A nanobody against a RelE/ParE family toxin

The surface this nanobody covers on the type II toxin-antitoxin system RelE/ParE family toxin of Rhodovulum sulfidophilum consists of largely hydrophobic strands, the neighbouring loops and the C-terminal helix. All structures and outcomes here are a model's predictions, not laboratory measurements.

Target sequence: MKIVRTKRYLKDLKRIRATEAEAEAVEQMIATNPEAGDVIQGLRGVRKIRFGLRNKGKSGGGRAIYFLMVNDDVAIMITAYMKKEQSDLTTTQRKAILKMLEDLHDD

Starting nanobody: EVQLVESGGGLVQTGGSLRLSCTASGSISSFLFMGWYRQVPGTQYELVAGIIGRRIALYEDSVKGRFTISRDNAKNTLYLQMNSLKPEDTGMYYCAGRDLLTGSNSWGQGTQVTVSS

Co-folded model of the target and the binder:
């Protein structure tokens, strides 16, 4: 499976201070089991997966939003955030995803 | 349900060009991903080129620099420009997309591309 990191996702990883090892770990979980993340209500083409950030525990750690291509051969990493950053996650997730669709730059 | 119909396939000589079109029966604006797959005989579909949103293009290594994918949401159409064709490019080409809202896949019926020596 191929993993594509968008510009938005890379910026988000820096913002939440995810290490390269932590980012690779969540991407490997997706590569091993493409459907490991939960579908997002109302956006069933998009999945959310939890991943560990150092010193934050599993349930209090990171979230990554990704999309699978047809045949589950490519995963597109759309955005990442910490659980604490987005208390109204569904609305923010929708806005982030819609913004990525409308982005005219190489993201 | 959105239906996809491919056109533009045919027989060409090595070094030739073809432009594939994929026309949707409805709006493609909710398709985060669209792509062209080709079927390797006796195996699964292989992604040839994909487009994420409007501008992020991905290509299989063997077609990079020769093929260009593009998308026109106003016309509900996906294109594949194929240049410098090789016999190895011969196959059935399918248009496919995954809907962002429903998560459902749509597949076309395919168009044959045959590249002669």
């Amino acid at each position: 499976m191929k993993i594509v990191r968008t510009k938005r996702y890379l910026k988000d990883l820096k913002r939440i201070r995810a290490t390269e090892a932590e980012a690779e770990a969540v991407e490997q979980m997706i590569a091993t089991n493409p459907e490991a993340g939960d579908v997002i209500q109302g956006l069933r083409g998009v999945r959310k997966i939890r991943f560990g950030l150092r010193n934050k525990g599993k349930s209090g750690g990171g979230r990554a939003i990704y999309f699978l291509m047809v045949n589950d051969d490519v995963a597109i990493m759309i955005t990442a955030y910490m659980k604490k950053e987005q208390s109204d996650l569904t609305t923010t997730q929708r806005k982030a995803i819609l913004k990525m669709l409308e982005d005219l730059h190489d993201d | 349900e959105v239906q996809l119909v491919e056109s533009g396939g045919g027989l060409v000589q090595t070094g030739g060009s073809l432009r594939l079109s994929c026309t949707a029966s409805g709006s493609i604006s909710s398709f985060l991903f669209m792509g062209w797959y080709r079927q390797v005989p006796g195996t699964q579909y292989e992604l040839v080129a994909g487009i994420i949103g409007r501008r992020i293009a991905l290509y299989e290594d063997s077609v990079k620099g020769r093929f260009t994918i593009s998308r026109d949401n106003a016309k509900n159409t996906l294109y594949l420009q194929m240049n410098s064709l090789k016999p190895e490019d011969t196959g059935m080409y399918y248009c496919a997309g995954r809907d962002l809202l429903t998560g459902s896949n749509s597949w076309g019926q395919g168009t044959q591309v045959t590249v002669s020596s």

Nanobody numbering is sequential, not by an antibody scheme. Every substitution is in the nanobody, and each mutant is compared with the working design, the best so far, initially the starting sequence.

The first mutant combines p.Arg55Lys in CDR2 with p.Leu101Gly in CDR3. Arg55 grazes target Leu104, while Leu101 makes a backbone hydrogen bond to target Arg44. The mutant is predicted to bind worse and has no reliable pose. Glycine can make the same bond, but may leave the loop too flexible.

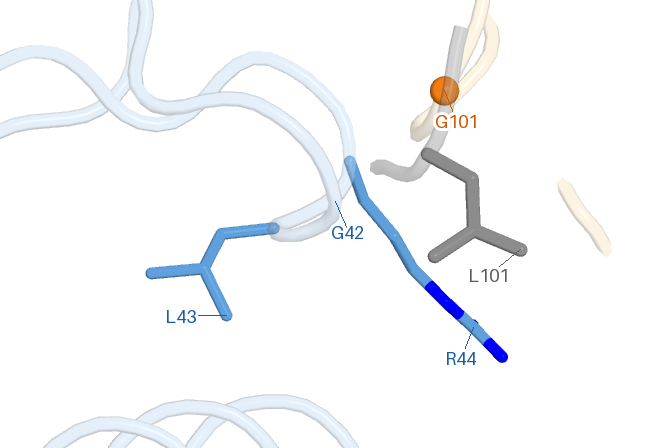
The p.Leu101Gly site beside target Gly42, Leu43 and Arg44, with the old side chain gray, the new residue orange and the target blue. Here and below, any dashes link polar atoms that lie close in one sampled model; the text follows the consensus of the predictions, so the two can differ.

In p.Ile52Asn with p.Arg55Val, both changes fall in CDR2, where Ile52 rests on target Met69 and Ile76 and Arg55 skims target Leu104. The pair is expected to reduce affinity greatly. No convincing complex emerges, perhaps because polar asparagine suits that greasy patch poorly.

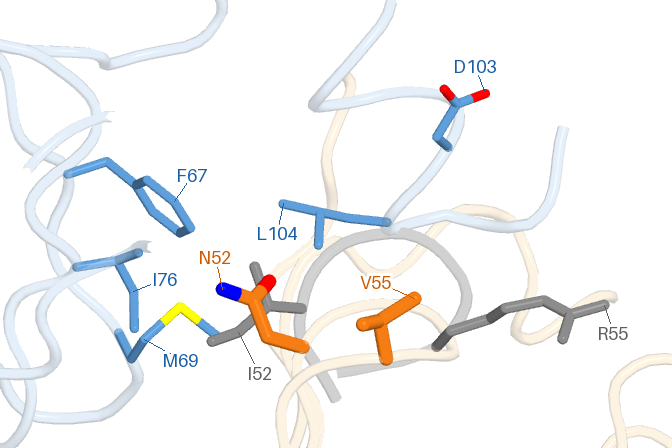
The p.Ile52Asn and p.Arg55Val sites with target Met69, Ile76 and Leu104.

Next come p.Leu32Met, p.Gly97Val, p.Leu100His and p.Leu101Asp. In CDR1, Leu32 contacts target Phe67 and Leu101. In CDR3, Gly97 brushes target Val70, Leu100 lies against target Val46, and the backbones of Leu100 and Leu101 bond to target Gly45 and Arg44, respectively. This mutant is far less likely to bind, by the model. Its placement is uncertain, and no single substitution can be blamed.

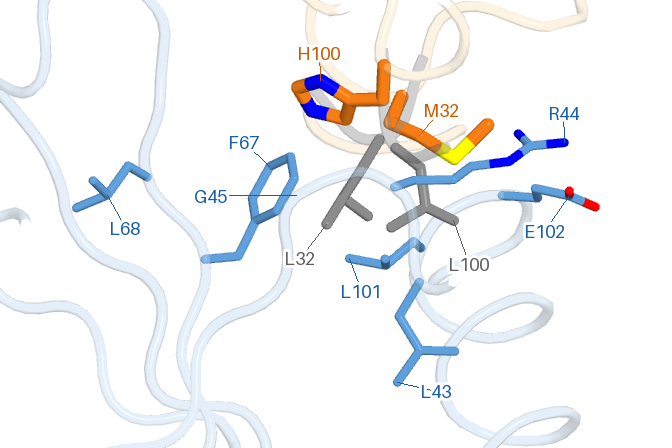
The p.Leu100His and p.Leu32Met sites with target Gly45, Phe67 and Leu101.

The pair p.Leu32Tyr and p.Ile52Leu alters the residue touching target Phe67 and Leu101 and the one touching target Met69 and Ile76. It is expected to hurt badly, leaving no dependable pose. Burying a hydroxyl may be costly, as may moving a side-chain branch.

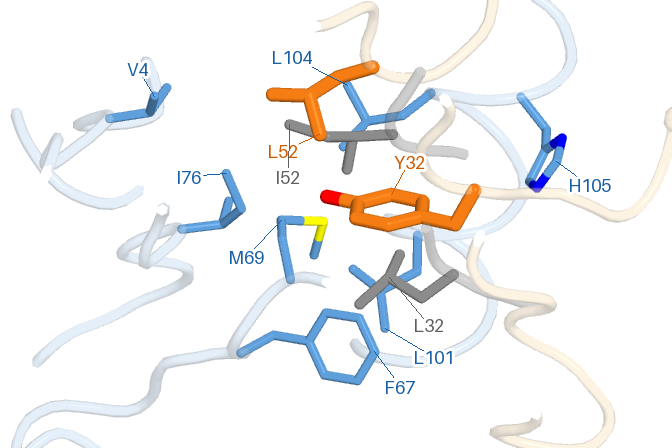
The p.Leu32Tyr and p.Ile52Leu sites with target Phe67, Met69, Ile76 and Leu101.

With p.Leu32Phe and p.Leu101Phe, aromatic rings replace the leucine against target Phe67 and the leucine bonded to target Arg44. Predicted binding is worse. Without a trustworthy pose, the effects of the two rings cannot be separated.

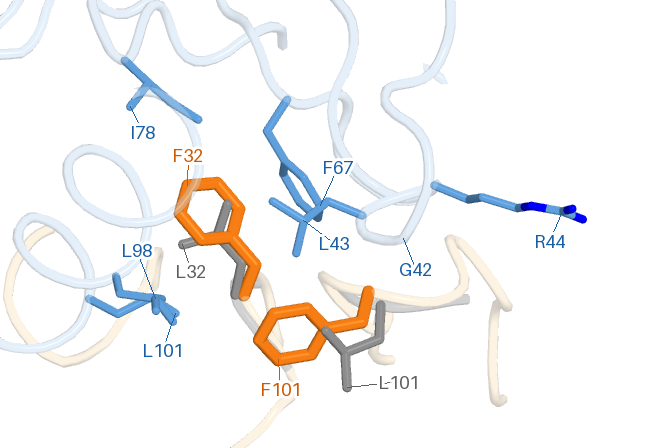
The p.Leu32Phe and p.Leu101Phe sites near target Arg44 and Phe67, with the mutant laid onto the earlier design's pose.

Another mutant carries p.Phe33Tyr, p.Arg98Lys, p.Leu101Lys and p.Gly103Leu. Phe33 in CDR1 covers target Phe67, Met69 and Val70. Arg98 contacts target Phe67 and Val70, bonds to the Met69 backbone and forms a salt bridge with Asp72. Leu101 bonds to target Arg44, and Gly103 grazes target Arg44 and Gly45. The set is expected to enhance affinity and becomes the working design.

Tyr33 exchanges target Phe67 for Val74, and Leu103 leans on target Arg44, which Lys101 only brushes. Lys98 lies against target Phe67 and Met69 without arginine's polar bonds. Elsewhere, Ser29 gains a backbone hydrogen bond to target His105, Leu32 reaches target Met69 and framework Leu47 meets target Asp73. Broader contact may outweigh the lost bonds.

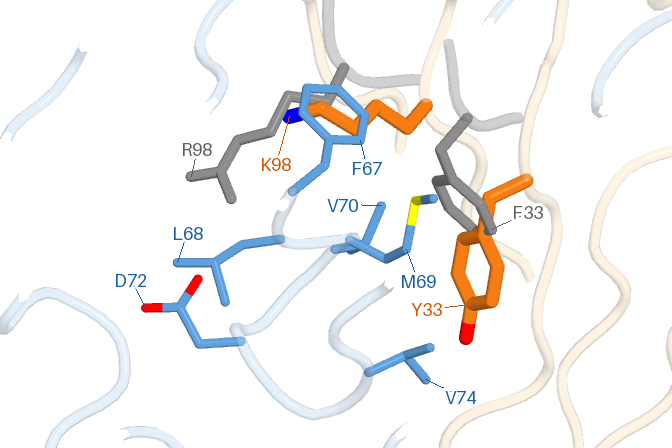
The p.Arg98Lys and p.Phe33Tyr sites with target Phe67, Met69, Val70, Asp72 and Val74.

The substitutions p.Tyr33Leu and p.Leu103Gln replace the ring on target Met69, Val70 and Val74 and the leucine on target Arg44. The mutant is predicted to bind much worse and is not reliably placed. Leucine may cover the strands less fully than an aromatic ring, though the glutamine could also contribute.

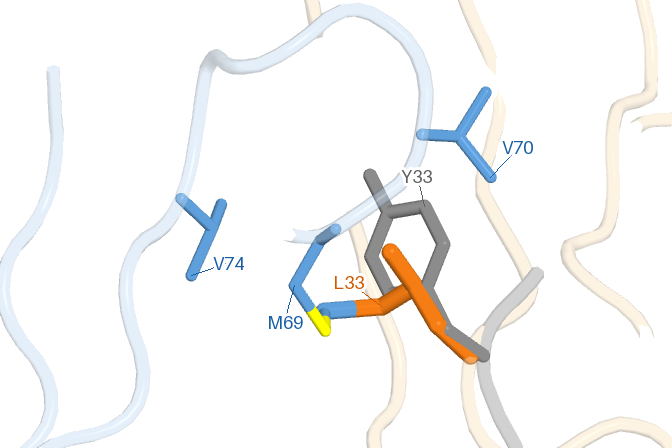
The p.Tyr33Leu site with target Met69, Val70 and Val74.

In p.Arg54Ile with p.Gly97Phe, the original contacts are light: Arg54 with target Asp106 and Asp107, and Gly97 with target Val70. A large reduction in affinity is expected. Ile54 contacts target Asp107 and makes a backbone bond to target Leu104, and Leu100 meets target Arg44, but Phe97 adds little. Leu32 loses target His105, and framework Asp61 loses its salt bridge with target Lys2. These losses, and removing a positive charge near the acidic terminus, may explain the result.

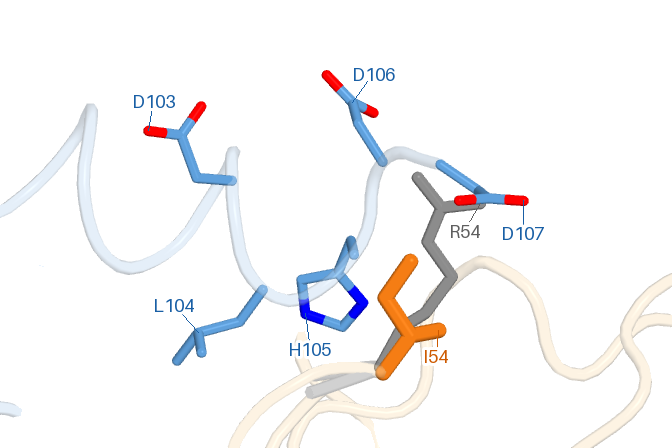
The p.Arg54Ile site with target Leu104, Asp106 and Asp107, with the old binder laid onto the new pose.

The next pair is p.Leu32Glu and p.Leu103Trp. Leu32 now sits among target Phe67, Met69, Leu104 and His105, with Leu103 against target Arg44. By the model, the mutant is much less likely to bind, and no clear pose results. A carboxylate is probably unwelcome in this largely nonpolar site, and tryptophan may be too bulky.

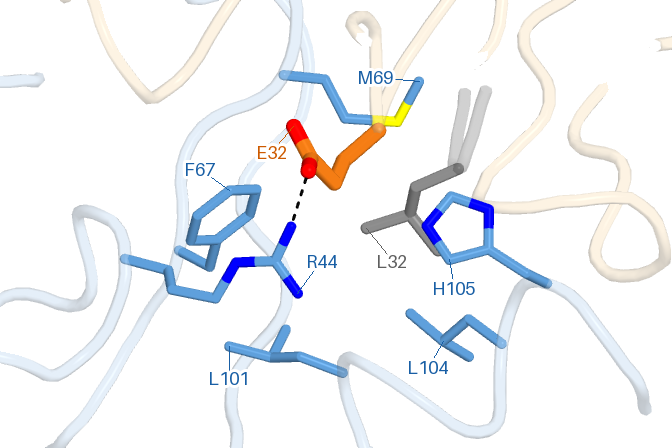
The p.Leu32Glu site with target Phe67, Met69, Leu104 and His105.

The combination p.Gly53Val, p.Arg55Thr, p.Ala96Val and p.Lys98Ser spans two loops. Gly53 skims target Leu104 and His105, Arg55 now forms a salt bridge with target Asp107, Ala96 touches target Val70, and Lys98 lies on target Phe67 and Met69. These changes are expected to hurt severely. The complex is unresolved; shortening two long, positive side chains and crowding two small positions could each matter.

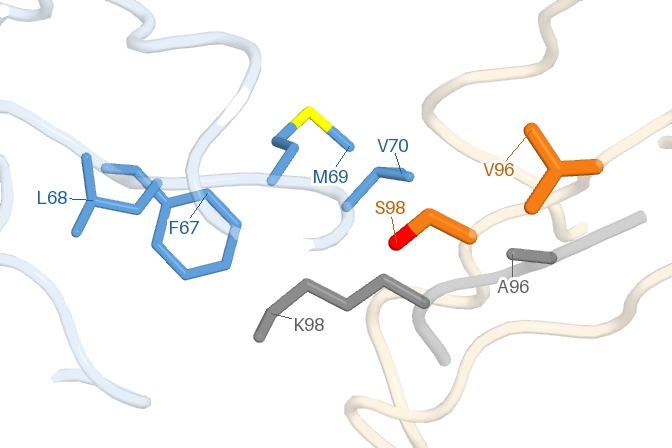
The p.Lys98Ser and p.Ala96Val sites with target Phe67, Met69 and Val70.

With p.Ser29Thr, p.Ser30Gly, p.Arg55Gly and p.Asn105His, all three CDRs change. Ser29 bonds to target His105 and Ser30 grazes it, Arg55 pairs with target Asp107, and Asn105 rests on target Val70. Predicted binding is far worse, with no credible pose. The two glycines may loosen their loops, and one removes the salt bridge.

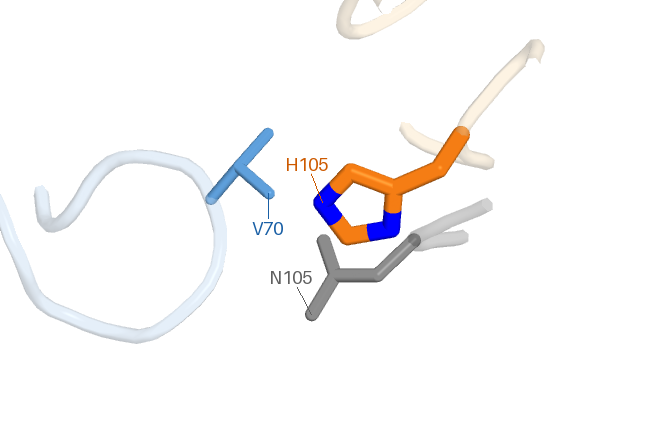
The p.Asn105His site with target Val70.

The following mutant pairs p.Leu32Phe with p.Leu58Val. Leu32 contacts target Phe67, Met69, Leu104 and His105, while Leu58 in CDR2 contacts target Val4 and Val74. It is predicted to bind better and becomes the working design. Phe32 keeps the leucine's partners and adds target Ile76 and Leu101, and Val58 lies against target Lys2. Leu47 also gains target Val74, and Arg54 gains target Asp107. The ring plausibly fills the space between strands and helix more completely. Its earlier setback may therefore reflect p.Leu101Phe or the different background.

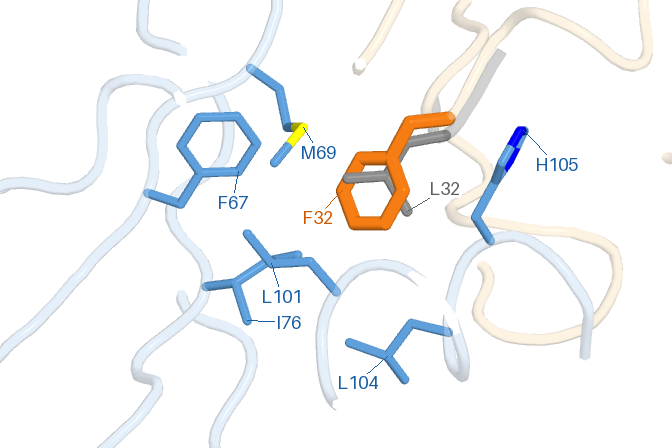
The p.Leu32Phe site with target Phe67, Met69, Ile76, Leu101, Leu104 and His105.

In CDR1, p.Ser29Asn and p.Phe31Val replace a residue with a backbone bond to target His105 and another that brushes it. The pair is expected to reduce affinity. Both contacts persist, but Leu47 loses target Val74 and Lys101 loses a backbone bond it had come to make with target Arg44, suggesting a shift in how the nanobody sits.

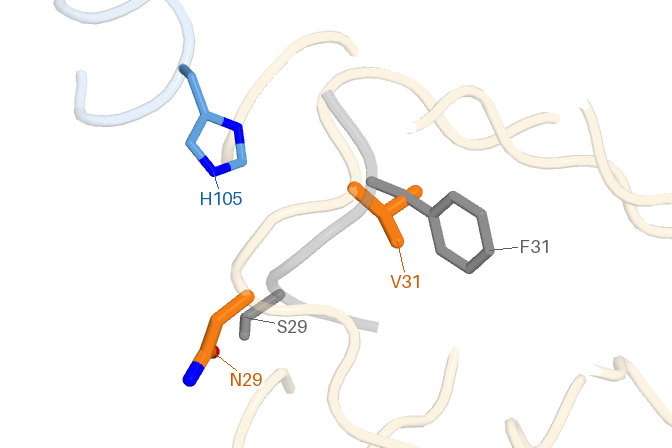
The p.Ser29Asn and p.Phe31Val sites with target His105.

Next are p.Ser30Ile and p.Leu103Val. Ser30 grazes target His105, and Leu103 presses on target Arg44 and Phe67. The mutant is more likely to bind, by the model, and is carried forward as the working design. Ile30 and Val103 only skim target His105 and Arg44, respectively, while Leu47 loses target Val74 and Arg54 loses packing on target Asp107. The contacts do not explain the gain.

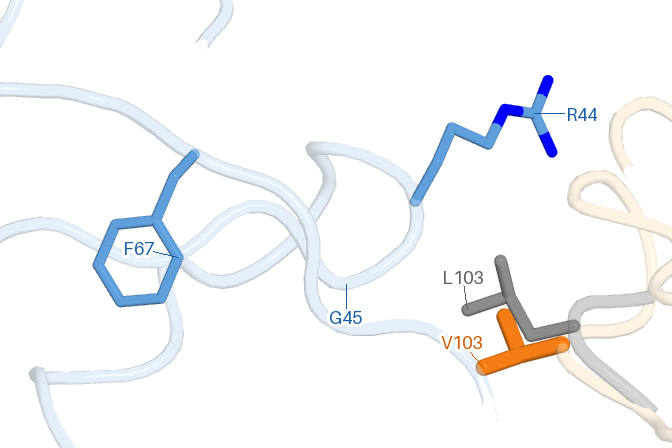
The p.Leu103Val site with target Arg44, Gly45 and Phe67.

The substitutions p.Phe32Leu and p.Tyr33Phe restore two starting residues. Phe32 now contacts target Leu68, Ile76, Leu101, Leu104 and His105, and Tyr33 covers target Val70 and Val74. The reversion is expected to hurt greatly. Leu32 meets target Phe67 and Met69 but misses Leu68, Ile76 and Leu101, while Phe33 keeps the tyrosine's partners and adds target Met69. Although Lys98 gains a bond to the backbone of target Leu68, poorer filling at position 32 is a plausible cause; the lost hydroxyl may also count.

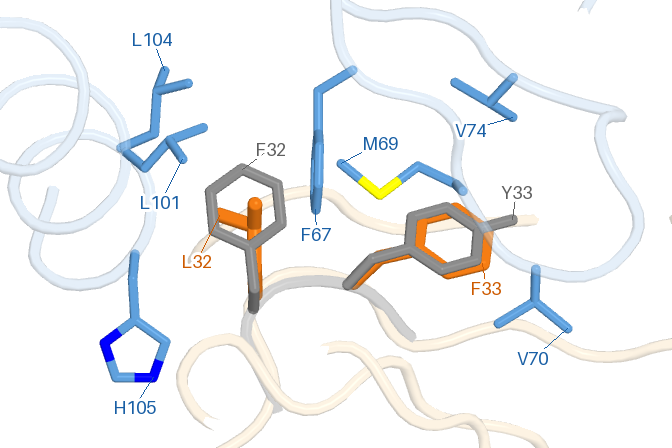
The p.Phe32Leu and p.Tyr33Phe sites with target Phe67, Met69, Val70, Val74 and Leu101.

The set p.Ser29Tyr, p.Phe32Tyr, p.Arg55Tyr and p.Leu100Phe places aromatic residues at four contacts. Ser29 bonds to target His105, Phe32 fills its hydrophobic site, Arg55 rests on target Asp107, and Leu100 touches target Leu68 and Leu101. The mutant is predicted to bind far worse and lacks a reliable pose. Added bulk, or again a buried hydroxyl at position 32, may be responsible.

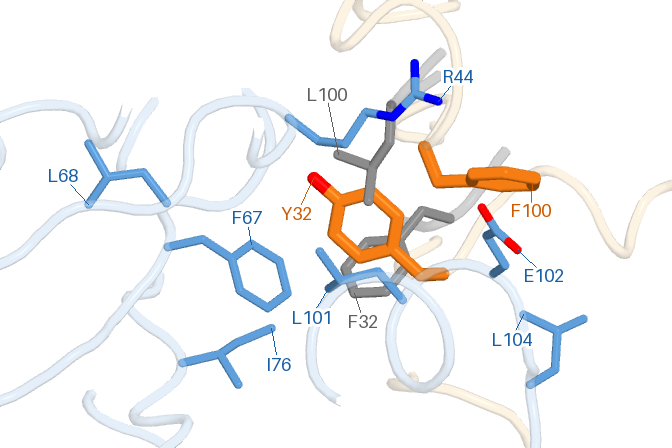
The p.Phe32Tyr and p.Leu100Phe sites with target Leu68, Ile76, Leu101 and Leu104.

The best design overall carries p.Ser30Ile, p.Leu32Phe, p.Phe33Tyr, p.Leu58Val, p.Arg98Lys, p.Leu101Lys and p.Gly103Val. It is predicted to bind far better than the start, with a confidently modelled interface.

Final nanobody: EVQLVESGGGLVQTGGSLRLSCTASGSISIFFYMGWYRQVPGTQYELVAGIIGRRIAVYEDSVKGRFTISRDNAKNTLYLQMNSLKPEDTGMYYCAGKDLKTVSNSWGQGTQVTVSS

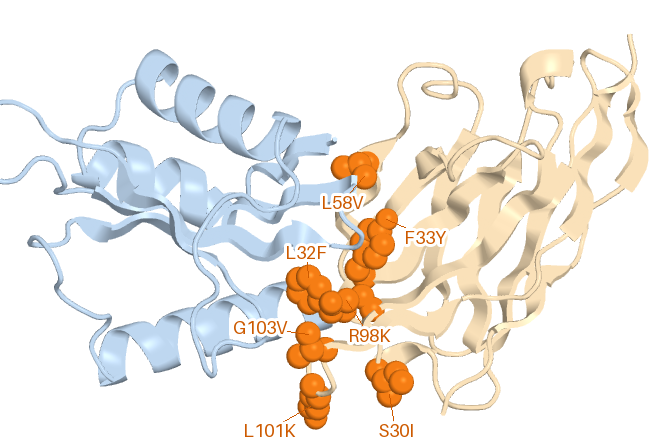
The whole final complex, with the target pale blue, the nanobody pale orange and side chains that differ from the start as orange spheres.

For this target, the predictions favor a hydrophobic centre: Phe32 between the target's strands and helix, an aromatic residue at 33 over target Val70 and Val74, Ile52 on target Val4 and Ile76, and Leu100 on target Leu68 and Leu101. Around it, they favor positive Arg54 and Arg55 near target Asp107, acidic Asp61 by target Lys2, Tyr37 bonding to target Asn71 and Asp73, and a long side chain at 98. Backbone bonds link positions 29 and 31 to target His105, and position 101 to target Arg44.

The predictions disfavor mutants with charge or a hydroxyl at 32, asparagine or leucine at 52, no ring at 33, larger residues replacing Gly53 or Gly97, or no arginine at 54 or 55. Because every substitution comes in combination, each single-position preference remains an inference.